Substitutions in a minibinder against an RNase III domain-containing protein

The starting design was an 87-residue minibinder that lay with its third helix and the preceding loop against a largely helical surface of an RNase III domain-containing protein. All structures and binding outcomes here were predicted by computer, not measured.

Target sequence: MAAPKKLDKDLMQEREEAWVGDAVLALYMRKLILNEQGRMDGEMFVRCTSNDFLRNIGNATSVEALIGRIYEESGLDEAFAWMEHQLLPVFRQQEKNHQQREAQRGKRKKKR

Starting design: MKEYEKKLKKLAKLMKRSPKDKKEGSPPIPFKVAQAYFKIKRRLEEEGKISEEDKKELRKVLKKHSKTENKRLKKMIKILEEIINEN

This is the structural model for those sequences.
Amino acid sequence: MAAPKKLDKDLMQEREEAWVGDAVLALYMRKLILNEQGRMDGEMFVRCTSNDFLRNIGNATSVEALIGRIYEESGLDEAFAWMEHQLLPVFRQQEKNHQQREAQRGKRKKKR
Amino acid sequence: MKEYEKKLKKLAKLMKRSPKDKKEGSPPIPFKVAQAYFKIKRRLEEEGKISEEDKKELRKVLKKHSKTENKRLKKMIKILEEIINEN
Repeated sequence: MAAPKKLDKDLMQEREEAWVGDAVLALYMRKLILNEQGRMDGEMFVRCTSNDFLRNIGNATSVEALIGRIYEESGLDEAFAWMEHQLLPVFRQQEKNHQQREAQRGKRKKKR
Repeated sequence: MKEYEKKLKKLAKLMKRSPKDKKEGSPPIPFKVAQAYFKIKRRLEEEGKISEEDKKELRKVLKKHSKTENKRLKKMIKILEEIINEN
């Protein structure tokens, strides 16, 4: 797996861009949670920044790298708009599914 | 100045929504088209050309998005296709 020099450079650049994108994603999601929930929610934050969440869009590193590239080229407002358009619907569905799973657990616990 | 550089500058402006675009409710550029733009930009800046393997993948992505009523996206796709065909 000694990748060509060009492929190694591409992967490193993508990782560096994703490092920036991770921070931009985290900022967006924390502000979203505070705005909608009225409080911090660490578990929700982990769910909406997880690799599993991002994989609904594409490779997790690639999604973060794109966020980072949009931020660097077009600014924070455009990166936020992108996430609002592309990630928010997925987040809504994931949280709805999560609520349904928690409600089912609550029903089983009543049999005490 | 290389011919593709003018087109890349135009694309960079299209990546950012103008005040008019925001007023009209224009969405941001889709994930796959934005990825295609950044890949093309990097290949040109580093190598001055785009491999035939990359062109094949990129054309497929652009074709999937080409039937759009969004004028901004349509313009971006047209410019990206021109760059692919010329480089």

On binder helix 3, F31 nestled among target I57, V63, L66 and W82, while A34, Q35 and F38 gathered around target L66. Binder Y37 and K41 engaged target E73, and binder R42, R43, E46 and E47 met a polar patch formed by target K6, D10 and Q13. Binder loop residues reached target E78, A81, W82 and H85. Each mutant was made from the running best, initially this design.

By the model's reckoning, F38E+R42H+R43A was a weaker binder than the running best and was dropped. Binder F38 had rested against target L66, R69, I70 and E73, R42 had hydrogen-bonded to target Q13, and R43 had formed a salt bridge with target D10. The mutant could not be placed reliably. A carboxylate near hydrophobic side chains and the loss of both arginines were each plausible causes.

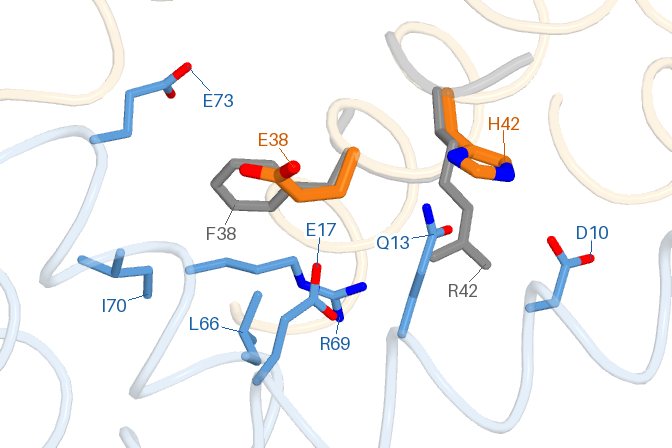
F38E and R42H laid onto the earlier pose near target Q13, L66, R69, I70 and E73, with old side chains gray, new ones orange and target residues blue. These views use one predicted model apiece and draw its polar contacts as dashes; only those that persist from model to model count as bonds in the text.

Grafting K22R+F38G+R72M onto the running best greatly loosened its predicted grip, and the mutant was discarded. No dependable complex emerged. Binder K22 in helix 2 and R72 in helix 5 had only grazed target E78, so suspicion fell on F38G, which removed a well-packed ring and put a flexible residue in a helix, although it was not tested alone.

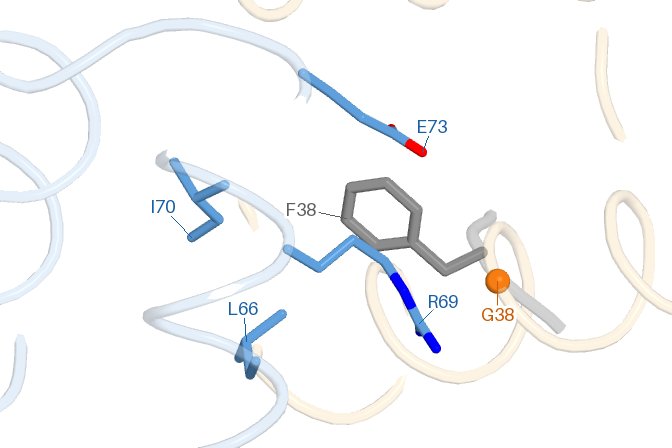
F38G beside target L66, R69, I70 and E73.

The P28Y mutant was predicted to bind about as well as the running best, which stayed in place. Tyrosine in this loop lay against target A81, W82 and H85 just as proline had, suggesting that either ring could cover the patch. Binder R17 lost its salt bridge to target E78.

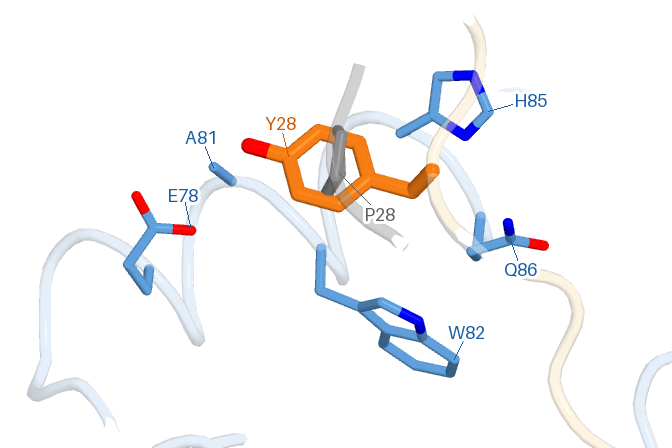
P28Y with target A81, W82 and H85.

F38V+R42E+R43K left the design a far weaker binder in the model and was not kept. Its binding geometry was uncertain. Valine probably could not span the target surface from L66 to E73 as phenylalanine had, and glutamate reversed the charge at a position facing target Q13 and its acidic neighbours. Lysine at least preserved the charge that had paired with target D10.

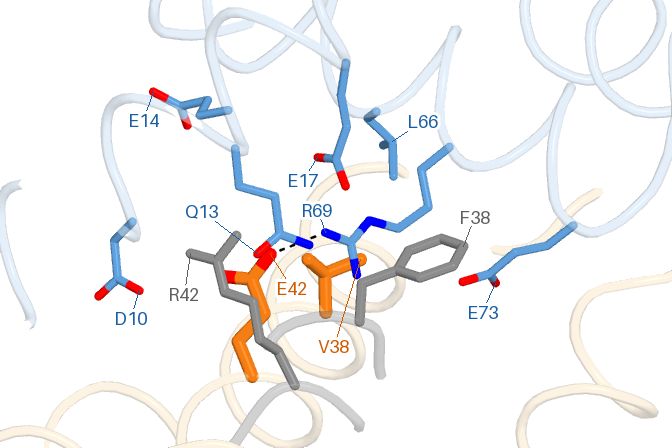
R42E and F38V near target Q13, E17, L66, R69 and E73.

With K41E, binding was expected to be poorer, so lysine stayed. This helix 3 residue had formed a salt bridge with target E73. The model gave no trustworthy arrangement for the mutant, but the simplest reading was that an attraction had become a repulsion between carboxylates.

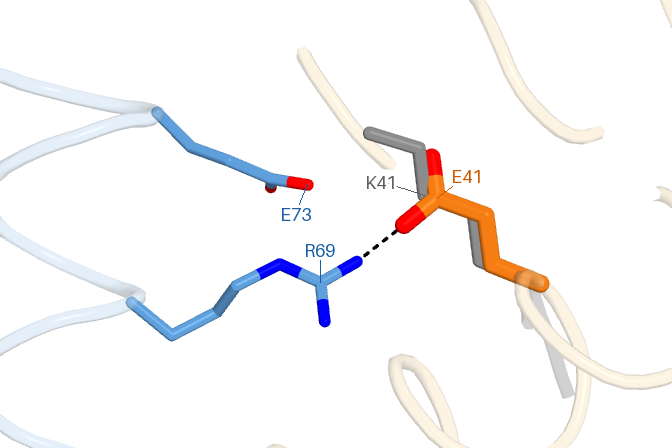
K41E with target R69 and E73.

Predicted binding by the F31Y mutant surpassed that of the running best, and it was carried forward. Tyrosine touched the same target residues as phenylalanine, I57, V63, L66 and W82, so the contacts did not explain the gain. The ring may have preserved the hydrophobic fit while its hydroxyl suited the more polar edge of the site.

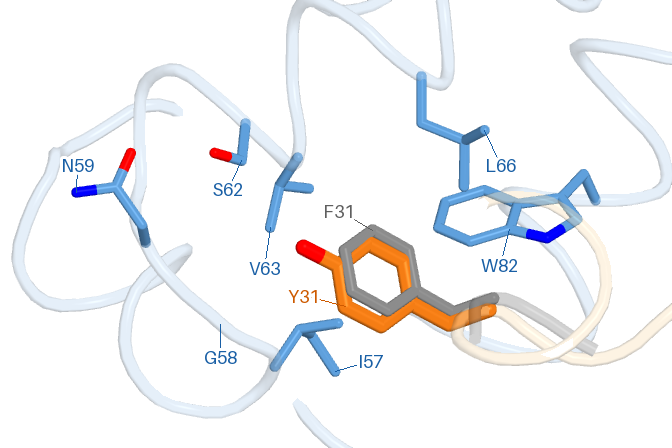
F31Y among target I57, V63, L66 and W82.

The model rated K16E+P27R+Q35A far weaker than the running best, and it was set aside. Binder loop residues K16 and P27 had leaned on target E78 and H85, respectively, and Q35 in helix 3 on target L66. With no reliable structure for the mutant, repulsion from target E78, a less rigid loop and thinner packing all remained possible explanations.

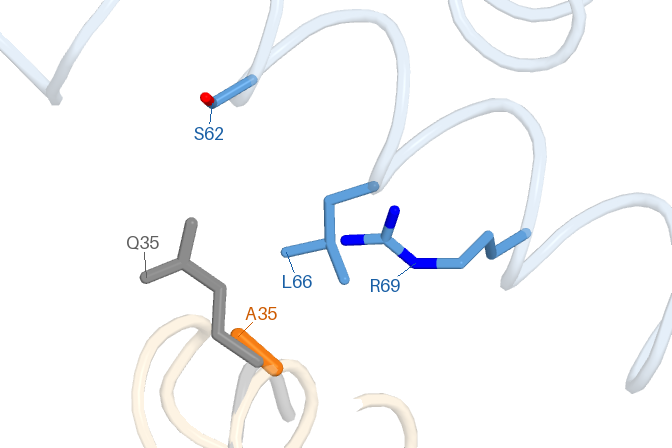
Q35A laid onto the earlier pose near target S62, L66 and R69.

Introducing S26D+I29M+K39L improved the modelled grip on the target, making this mutant the running best. Binder positions 26, in the loop, and 39, in helix 3, made no lasting target contact before or after. M29 kept the hydrogen bond to target W82, which came from the binder's backbone. Elsewhere, binder K22 gained a salt bridge to target E78, and Y31 reached target G58. The benefit may therefore have been indirect, and it could not be assigned to any one substitution.

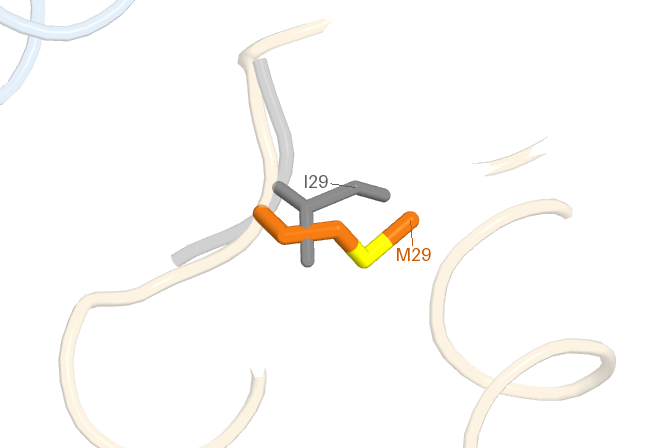
I29M, with no target residue near enough to be drawn.

The Y31L+E45K+N85K mutant was computed to bind less well and was not retained. Leucine still met target I57, L66 and W82 but lost target G58 and V63, suggesting that it filled the site less completely than an aromatic ring. Binder positions 45 and 85 had no stable target contact in either form, and new packing of binder E47 against target K6 did not make up the difference.

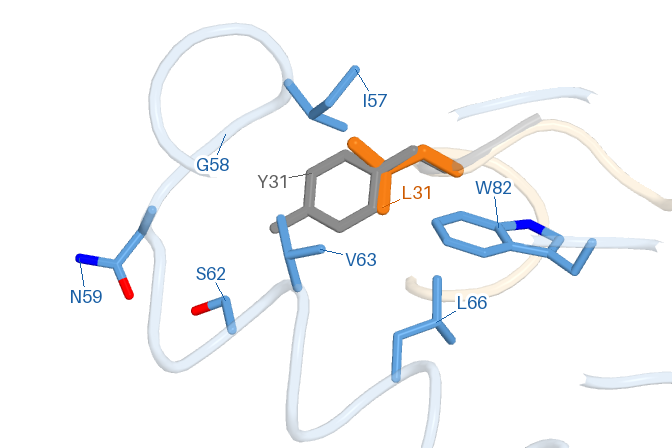
Y31L among target I57, G58, V63, L66 and W82.

M15V+A34S+F38I left a much weaker predicted binder, which was dropped. Isoleucine kept only target R69 from the surface that F38 had covered. Serine still touched target L66, while valine in helix 1 gave up the glancing contacts of methionine. Binder Y37 also lost its hydrogen bond and packing with target E73, and K16 parted from target E78, consistent with a wider loosening of the interface.

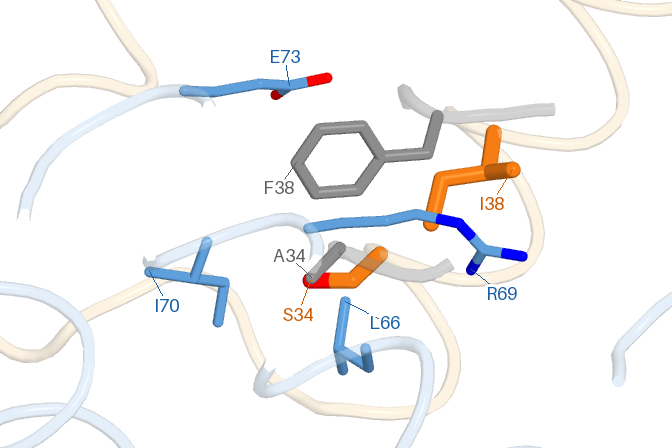
F38I and A34S with target L66, R69, I70 and E73.

With L11A+D54E+M76F, binding was predicted to be better, and the mutant became the running best. These positions, in binder helices 1, 4 and 5, had no persistent target contact before or after, and binder Y31 lost its contact with target G58. The interface thus offered no explanation, although an effect on the binder's own fold was possible.

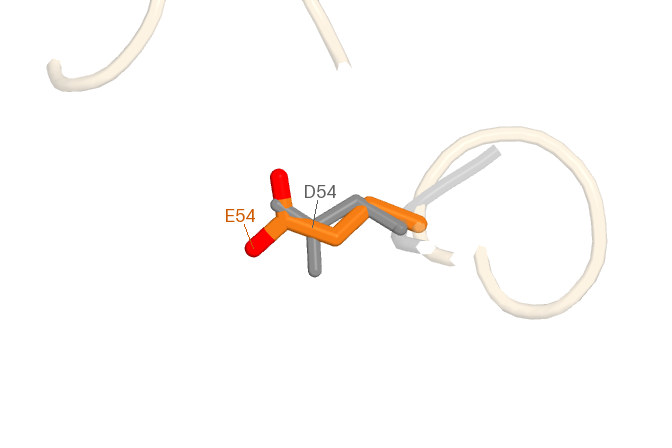
D54E, with no target residue close enough to appear.

Modelled binding by the P28W mutant trailed that of the running best, so proline was kept. Tryptophan failed to settle on target A81, W82 and H85. Binder P27 left target H85, and R17 and K22 lost their salt bridges to target E78. In exchange, R17 met target A81 and H85, and the M29 backbone bonded to target Q86. Since tyrosine had been tolerated earlier, the larger indole may have exceeded what the loop could accommodate without rearranging.

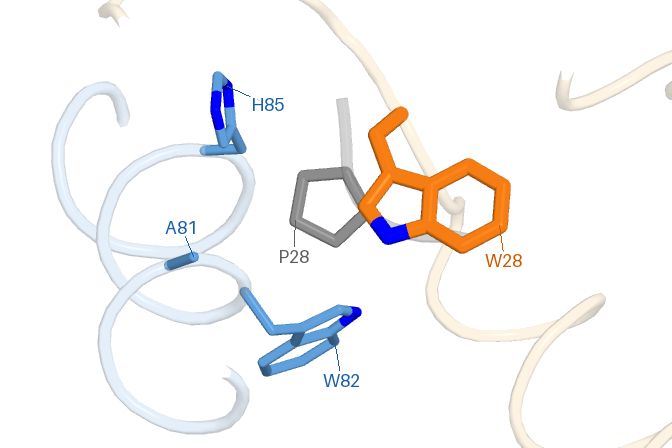
P28W near target A81, W82 and H85.

By the model's estimate, A34R was a far weaker binder than the running best, and it was discarded. Alanine had sat against target L66, between the binder's aromatic residues 31 and 38. The mutant had no convincing docked position, probably because a long, charged side chain did not fit this close hydrophobic contact.

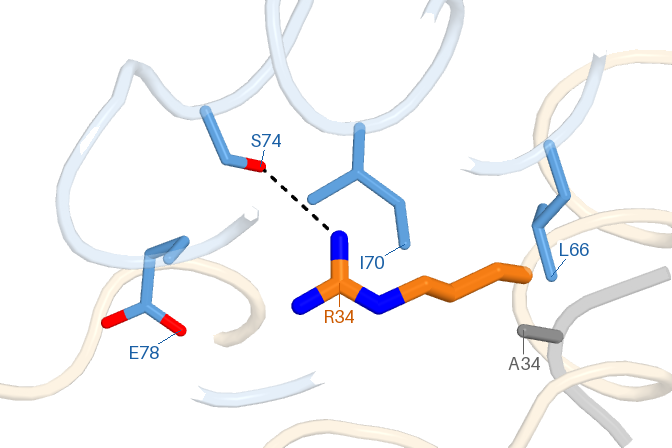
A34R with target L66, I70, S74 and E78.

Adding P28Y+Y31F+A34L sharply loosened the predicted grip, and the running best stood. Leucine reached beyond target L66 to I70 and W82, and phenylalanine added target G58 and S62. Binder Y28 kept target W82 but exchanged A81 and H85 for I70 and E78, while binder R17 lost its hold on target E78. Broader packing was no advantage here. Extra bulk at position 34 may have shifted the binder, compounding the reversal of F31Y.

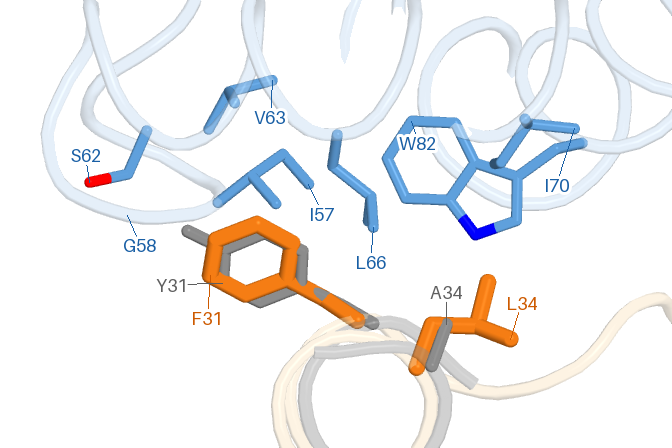
Y31F and A34L among target I57, V63, L66, I70 and W82.

The P28A+Y31F+E47M mutant bound less well in the model and was set aside. Alanine kept target W82 and H85 and gained a backbone hydrogen bond to target Q86, but lost target A81. Phenylalanine again added target G58 and S62. Methionine touched target K6 but could not replace the salt bridge made by glutamate. Binder R17 and P27 also detached from target E78 and H85, respectively. Any of the substitutions could have contributed.

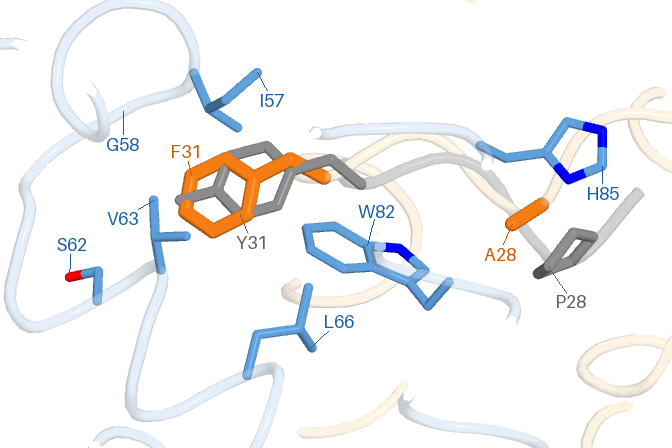
Y31F and P28A with target I57, V63, L66, W82 and H85.

K41Y made the design a much weaker predicted binder and was not adopted. The salt bridge to target E73 disappeared, and tyrosine found no stable partner. Further along the helix, binder E46 lost its hydrogen bond to target Q13 and approached the like-charged target D10. Together with K41E, this suggested that the positive charge itself mattered, since even a neutral replacement was costly.

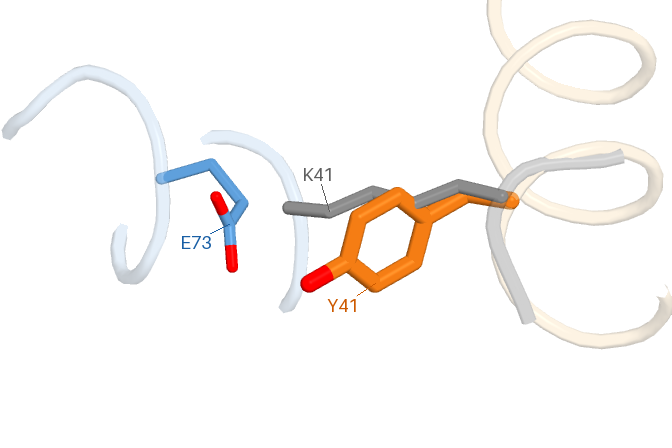
K41Y beside target E73.

With Y31F+Q35A+S66I, binding was expected to be far poorer, and the mutant was dropped. Phenylalanine kept the same target partners as tyrosine, alanine only brushed target L66, and binder K16 lost contact with target S74. Binder position 66, in helix 4, stayed off the interface. The missing hydroxyl and reduced packing may both have mattered, though an effect of S66I on the fold could not be excluded.

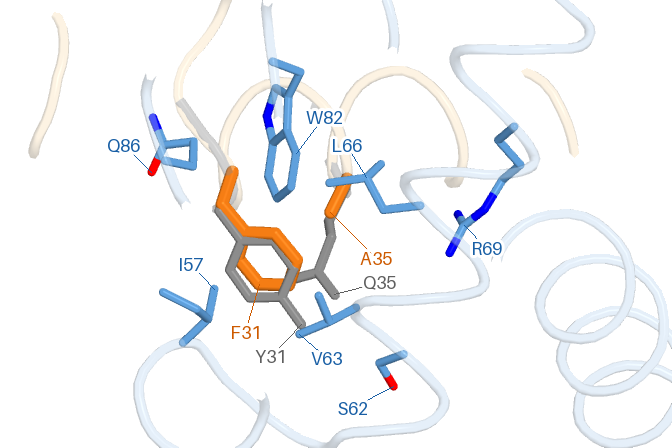
Y31F and Q35A near target I57, S62, V63, L66 and W82.

The best design overall carried L11A+S26D+I29M+F31Y+K39L+D54E+M76F. It was predicted to bind far better than the starting design, with a confidently modelled interface.

Final design: MKEYEKKLKKAAKLMKRSPKDKKEGDPPMPYKVAQAYFLIKRRLEEEGKISEEEKKELRKVLKKHSKTENKRLKKFIKILEEIINEN

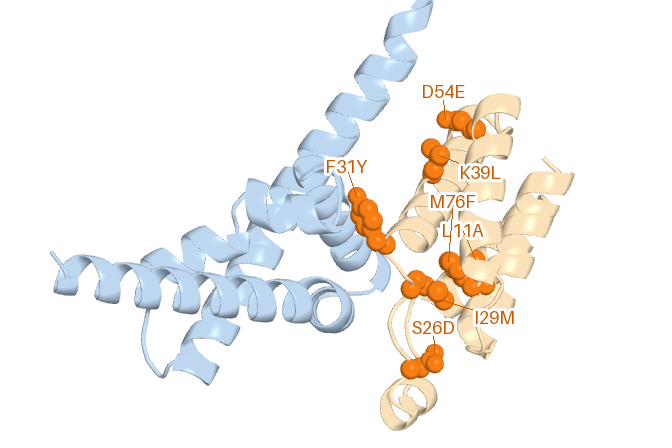
The final complex, with the target pale blue, the binder pale orange and side chains that differ from the start as orange spheres.

The predictions favored a binder that covered the hydrophobic surface around target L66 and W82 with tyrosine at position 31, a small alanine at 34 and phenylalanine at 38. F31Y was the only gain traced to a single substitution. Every mutant lacking F38 or Q35 fared worse, although each also carried other changes. In the binder loop, proline at 28 suited target A81, W82 and H85, with tyrosine tolerated as a lone change, and the backbone at 29 bonded to target W82.

Around this core, the predictions favored complementary polar groups, most clearly binder K41 opposite target E73, alongside Y37. In the final model, binder R17 and K22 paired with target E78, and binder R42, R43, E46 and E47 with target E17, D10, K9 and K6, respectively. The predictions argued against arginine at 34, tryptophan at 28 and loss of the positive charge at 41. On the less direct evidence of combined substitutions, they also disfavored leucine at 34 and non-aromatic side chains at 31 or 38.